The starting design is a 93-residue minibinder modelled against an ADP-ribosyltransferase from Enterobacterales, with its second and third helices lying across the target's strands and loops. All structures and outcomes here come from computation, not experiment.

Target sequence: MSTGRNYIKKEVQEYLLDMWWMAICNSHKQANKAILLNYDEAIAVYAYTNVYPPFYEAINDALRSGENHYLVELIDSALSKLPIDESSVVHRWCPISASDINLLTSGETIINAGYTSTNLHTKRYDGSSFDCDSIRIFSHTGRNISLYSDDNGLGLEEILIPRNSRFSLLFQDAVAGFSYDLMQLPAD

Starting binder: MSSAESIEKQVRAADLIQDRLDAEILELEEDDDDNAVVVKVSKRELSRGLEKLTAKETAALSKAISGSEEEGDSMVVRLKNVDDFLELVDAEN

In silico complex, binder last:
Amino acid sequence: MSTGRNYIKKEVQEYLLDMWWMAICNSHKQANKAILLNYDEAIAVYAYTNVYPPFYEAINDALRSGENHYLVELIDSALSKLPIDESSVVHRWCPISASDINLLTSGETIINAGYTSTNLHTKRYDGSSFDCDSIRIFSHTGRNISLYSDDNGLGLEEILIPRNSRFSLLFQDAVAGFSYDLMQLPAD
Amino acid sequence: MSSAESIEKQVRAADLIQDRLDAEILELEEDDDDNAVVVKVSKRELSRGLEKLTAKETAALSKAISGSEEEGDSMVVRLKNVDDFLELVDAEN
């Protein structure tokens, strides 16, 4: 397995990688938790969660196009080592494509070729006013990656659902005020 | 396992859904040809009850639900592959 450090160094200065690793170590120390991932896996997850540079866009764009990205193997390995989060309810604010809406409302299944980023908690940072759908997902494979992320105590705790997960529409205009409630389907 | 035993398990699972989720079963119909049970429950109660489940219970329930459809304020849910759900809920109680 090629190290993620070598590939990331071509896009990110080594000083930033050291800062990312220090942040991961500090967050685990503060939580009194052992680091479960090796360096390359941990850095890959951290890179995925960063707003700048936005690796998550490149990774998910490649996966949606059926292409490979060098961080995918590391993120898959990382998710396989992290415990499945016991909480089944996760939340996401994003626009849903017209094709996905058509599938969901016709009773079909959608597949996200990329990773599905969600939050454990519903409170959003103030001032966020997007033309986005509010989505609640009943999930069974999500992993809490907050100790490996650039989360500065906003209290949202990111839950990452593995790539190629399948979802169906359970409720539209759900009781909790979400536009869509999705059920994650079991693996084929 | 026979088809009769499978239907009995689906009916038992429906009763456990009512107990575990606090979601009253409004209607229940057996579909012997498909070895399935179709239940009608309140959307509000089902939505609230699903929030109580662990990830393992959610996985088992998602496997057990072979189809679902909204009917006004209710959901009609088809139950079929319930073994994992029965095992988890019975083990917790």

The binder's Lys43, Leu46, Ser47, Leu50 and Met75 gather around target Phe171. Binder Glu51 forms a salt bridge with target Arg136, and binder Thr58 hydrogen-bonds to target Ser88. Below, residues are the binder's unless marked as the target's, and each candidate is built on the parent, the best design so far.

## Position 59

Does lysine in place of Ala59 gain or lose affinity?

Prediction: It gains affinity and becomes the parent. Both side chains touch target His140 from helix 3, and Lys63 now meets target Pro186, which may account for the gain.

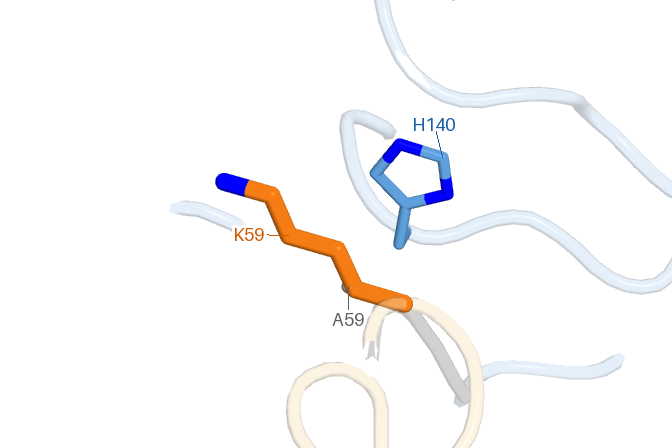
Lysine (orange) in place of Ala59 (gray), with target His140 (blue). Here and below, any dashes link polar atoms that lie close in one sampled model; some don't hold up in repeat predictions, and the text doesn't count them.

## Position 55

Does asparagine in place of Ala55 strengthen binding?

Prediction: No, binding gets much weaker. In helix 3, alanine touches target His140 and shares a backbone hydrogen bond with target Glu86. The candidate cannot be placed reliably, perhaps because this close approach leaves little room for asparagine.

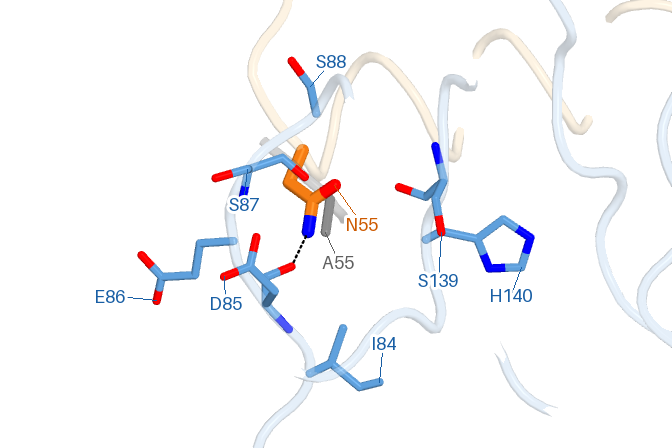
Asparagine in place of Ala55, with target Glu86, Ser88 and His140.

## Position 75

What is the expected effect of valine in place of Met75?

Prediction: It should enhance binding, and it is kept. Both residues contact target Phe171 from strand 4; the shorter, stiffer valine may give up less freedom in doing so.

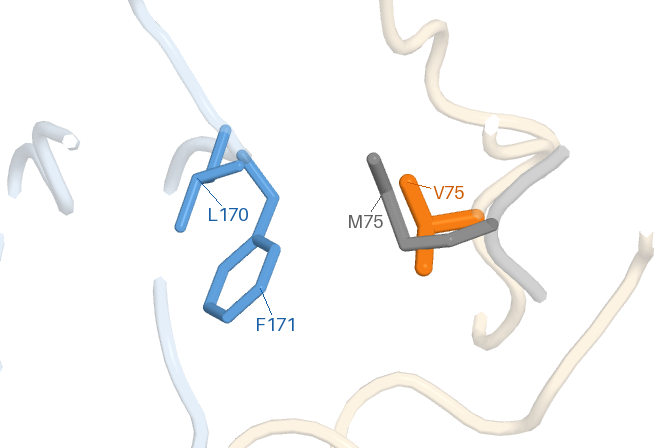
Valine in place of Met75, with target Leu170 and Phe171.

## Positions 46 and 65

Is affinity gained or lost with lysine in place of Leu46 and glycine in place of Ile65?

Prediction: Much is lost, and no dependable binding arrangement emerges. Leu46 in helix 2 rests against target Phe171, while loop residue Ile65 only grazes target Met183. A charge beside the ring or a loosened loop could be responsible.

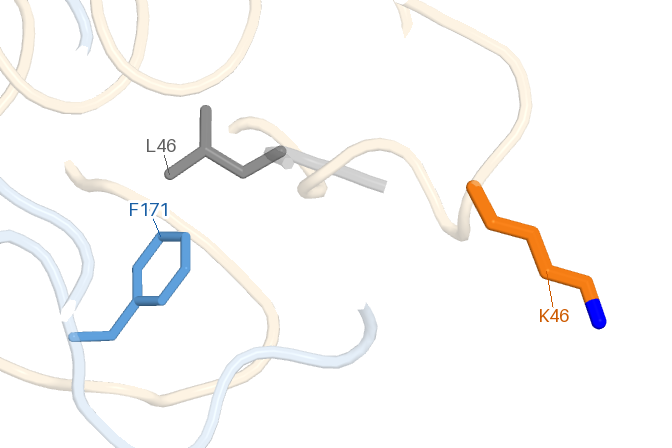
Lysine in place of Leu46, overlaid on the parent's pose, with target Phe171.

## Position 62

Does tryptophan in place of Ser62 tighten the binder's hold?

Prediction: No, binding weakens greatly. Serine in helix 3 touches target Met183, and tryptophan also reaches target Leu185 and Pro186. Thr58 stops leaning on target Ser88, but the contacts do not clearly explain so large a loss.

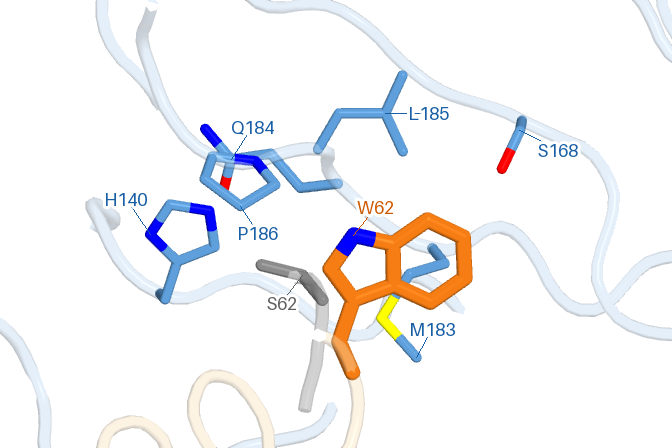
Tryptophan in place of Ser62, with target Met183, Leu185 and Pro186.

## Positions 58 and 62

How should glycine in place of Thr58 and threonine in place of Ser62 affect binding?

Prediction: They should diminish it sharply, leaving the binder's placement uncertain. In the parent's helix 3, Thr58 engages target Ser88 and Phe138, and Ser62 meets target Met183. Glycine removes both a hydroxyl and a nonpolar surface, though either substitution may be at fault.

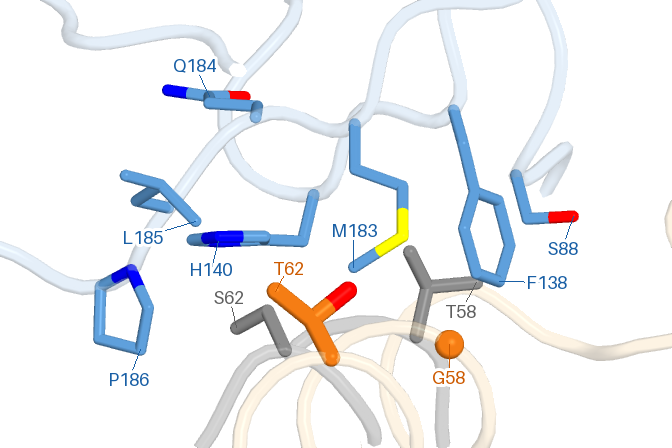
Glycine in place of Thr58 and threonine in place of Ser62, with target Ser88, Phe138 and Met183.

## Positions 48 and 69

Does affinity rise or fall with aspartate in place of Arg48 and lysine in place of Glu69?

Prediction: It rises, and both carry forward. Neither site, in helix 2 and strand 3 respectively, holds a lasting target contact before or after. However, Arg44 gains a salt bridge and Ser47 a hydrogen bond to target Asp173, and Ser68 meets target Leu170, suggesting an indirect benefit.

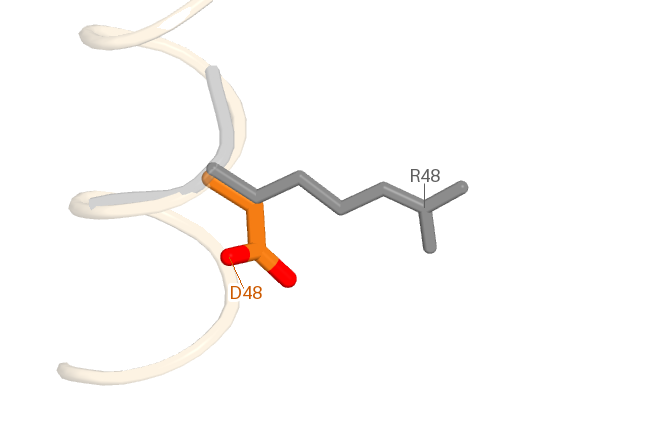
Aspartate in place of Arg48, with no target residue near enough to draw.

## Positions 15 and 70

Do phenylalanine in place of Asp15 and asparagine in place of Glu70 strengthen binding?

Prediction: No, binding stays roughly where it is, and the parent stands. Position 15 in helix 1 remains without a stable contact. In strand 3, asparagine keeps glutamate's hydrogen bond to the backbone of target Gln172 and adds one to that of target Leu170. Bonds lost elsewhere, to target Asp173 and Ser88, may offset this.

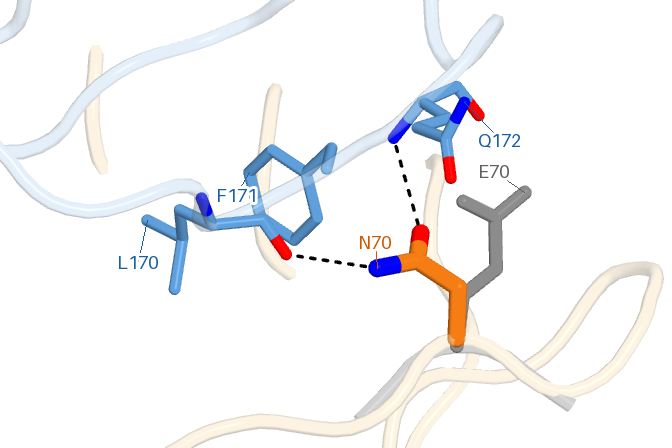
Asparagine in place of Glu70, with target Leu170, Phe171 and Gln172.

## Position 51

Does aspartate in place of Glu51 gain or lose affinity?

Prediction: It loses a great deal. This helix 2 position keeps its salt bridge to target Arg136 but no longer touches target Val89. Leu50 also parts from target Phe171, and the bonds to target Asp173 disappear. The shorter acid may have to pull the helix aside to reach its partner.

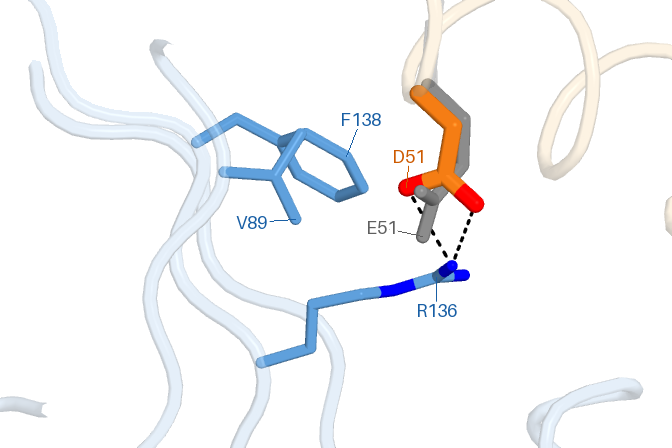
Aspartate in place of Glu51, with target Val89, Arg136 and Phe138.

## Positions 51 and 61

Is binding stronger with asparagine in place of Glu51 and glutamate in place of Leu61?

Prediction: No, it is far weaker, with no trustworthy pose. Asparagine cannot form the salt bridge to target Arg136, and glutamate puts a charge where helix 3's leucine lies against target Met183. Either could be costly.

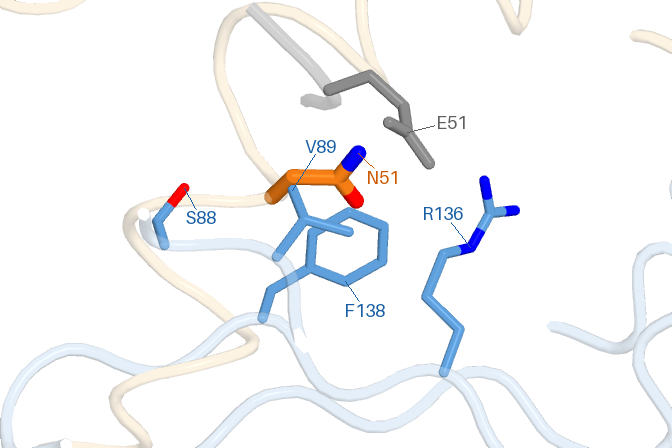
Asparagine in place of Glu51, overlaid on the parent's pose, with target Val89 and Arg136.

## Positions 51 and 68

What is expected from proline in place of Glu51 and isoleucine in place of Ser68?

Prediction: Binding should diminish greatly. Proline touches target Val89 and Phe138 but forfeits the salt bridge and may distort the helix. Isoleucine in strand 3 still meets target Leu170, without serine's hydrogen bond to its backbone.

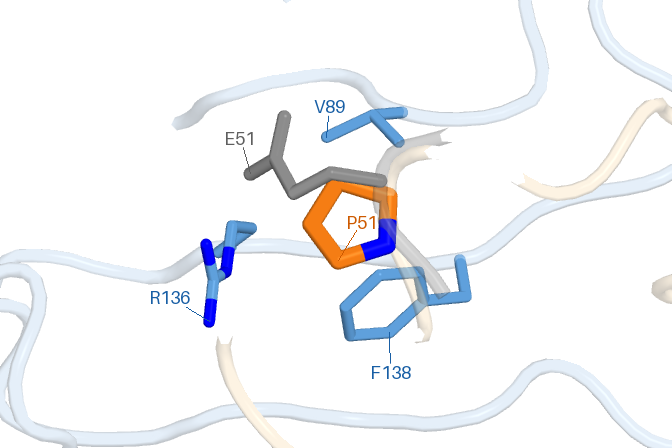
Proline in place of Glu51, with target Val89, Arg136 and Phe138.

## Positions 62 and 70

Is affinity gained or lost with methionine in place of Ser62 and histidine in place of Glu70?

Prediction: Much is lost. Methionine reaches target Phe138 as well as target Met183, while histidine bonds to the target backbone at Leu170 instead of Gln172. The bonds to target Asp173 and Leu50's contact with target Phe171 vanish, suggesting that helix 2 is unsettled.

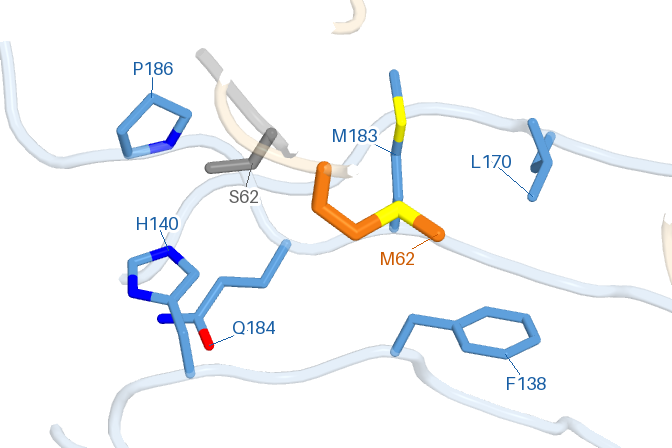
Methionine in place of Ser62, with target Phe138 and Met183.

## Positions 50 and 70

Do asparagine in place of Leu50 and arginine in place of Glu70 strengthen the hold?

Prediction: No, it weakens severely, and the binder shifts. Leucine in helix 2 contacts target Phe138 and Phe171, whereas asparagine finds no steady partner and Leu21 takes over both rings. Arginine engages target Thr105 and Gln172. Losing the hydrophobic leucine plausibly contributes, but its effect is not isolated.

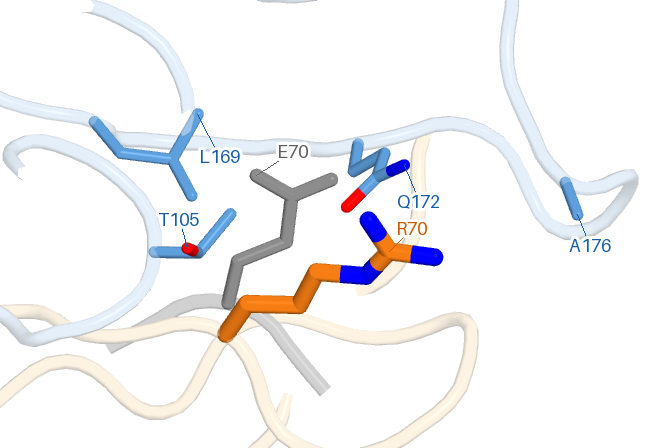
Arginine in place of Glu70, with the parent overlaid on the candidate's pose, beside target Thr105 and Gln172.

## Positions 19 and 35

How should glutamate in place of Asp19 and aspartate in place of Asn35 affect binding?

Prediction: They should enhance it, and both join the parent. Neither site, in helix 1 and strand 2 respectively, consistently touches the target before or after, so the contacts leave the gain unexplained.

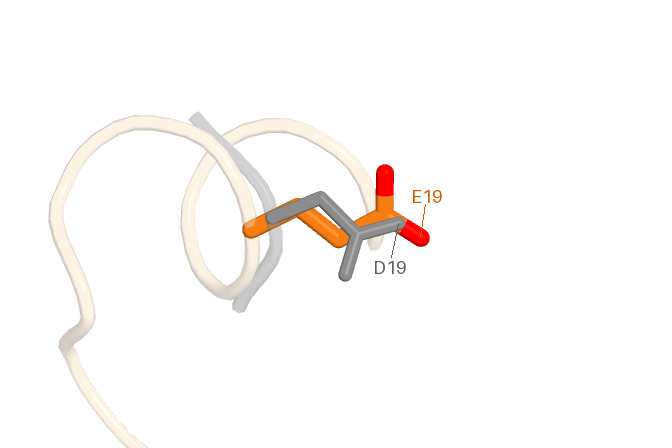
Glutamate in place of Asp19, with no target residue near enough to draw.

## Positions 51 and 63

Does affinity rise or fall with glutamine in place of Glu51 and isoleucine in place of Lys63?

Prediction: It falls. Glutamine still touches target Val89, and isoleucine in helix 3 still touches target Pro186. The salt bridge to target Arg136 becomes a hydrogen bond, a possible cause, and Arg44 loses contact with target Val175.

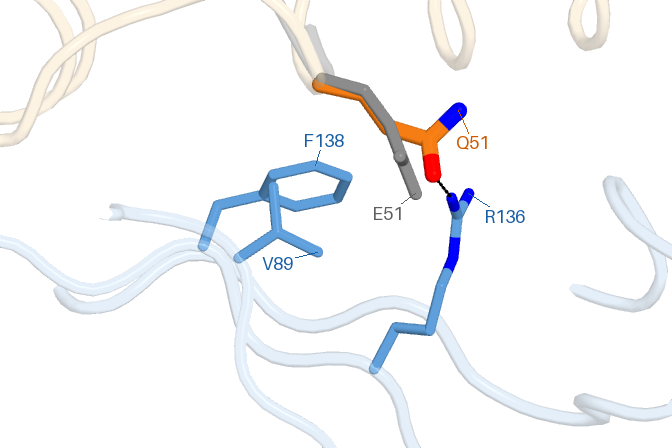
Glutamine in place of Glu51, with target Val89, Arg136 and Phe138.

## Positions 50 and 59

Is binding stronger with isoleucine in place of Leu50 and methionine in place of Lys59?

Prediction: No, it is much weaker. Methionine preserves the contact with target His140. Isoleucine keeps target Phe138 but loses target Phe171, and the bonds to target Asp173 break. Branching nearer the backbone may fit poorly, although methionine could share the blame.

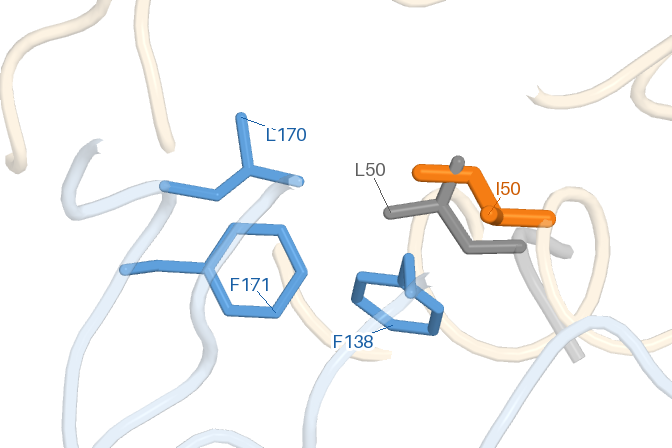
Isoleucine in place of Leu50, with target Phe138, Leu170 and Phe171.

## Position 62 again

What is the expected effect of alanine in place of Ser62?

Prediction: Binding should diminish sharply. Alanine retains target Met183 and adds target Pro186, but the bonds to target Asp173 and Ser68's packing against target Leu170 are lost. Since smaller and larger replacements both fare poorly, serine's size and hydroxyl may matter together.

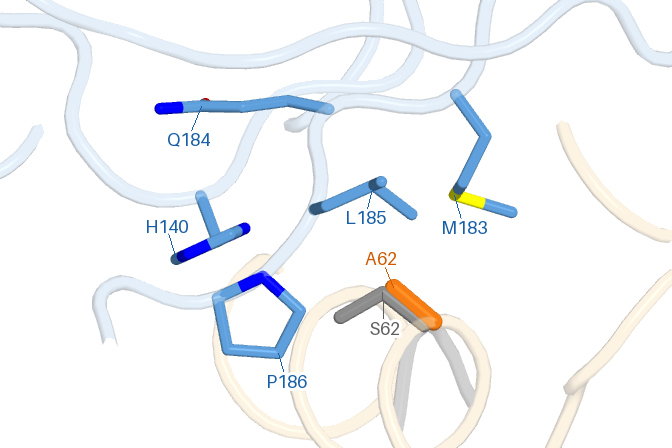
Alanine in place of Ser62, with target Met183 and Pro186.

## What the target favors

The best design, predicted to bind far better than the start, combines Glu19, Asp35, Asp48, Lys59, Lys69 and Val75.

Final binder: MSSAESIEKQVRAADLIQERLDAEILELEEDDDDDAVVVKVSKRELSDGLEKLTAKETKALSKAISGSKEEGDSVVVRLKNVDDFLELVDAEN

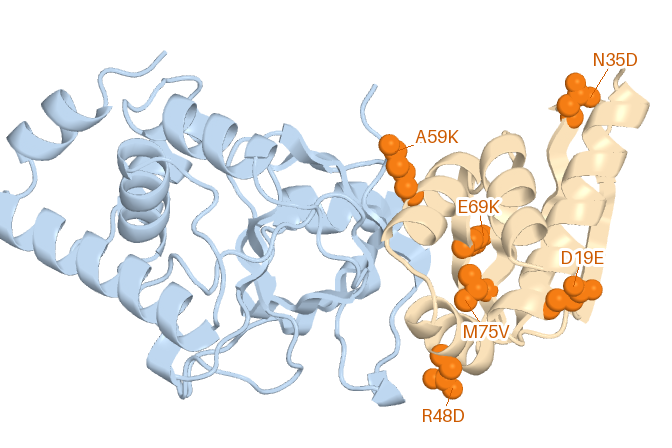
The final complex, with the target pale blue, the binder pale orange and substituted side chains as orange spheres.

The predictions favor a hydrophobic center on target Phe171, with leucine at 46, compact valine at 75 and a leucine at 50 that also reaches target Phe138. Around it, they favor glutamate at 51, which has both the charge for target Arg136 and the length for target Val89. Arg44 and Ser47 bond to target Asp173, links that many weaker candidates lose. Along helix 3, the preferred set is small alanine at 55, hydrogen-bonding threonine at 58, lysine at 59 and serine at 62.

The predictions argue against replacing Glu51 or Ser62 and against asparagine at 55. Less certainly, since the substitutions come in pairs, they discourage polar or charged residues at 46, 50 and 61. Added contacts alone do not ensure stronger predicted binding, while substitutions outside the interface can help.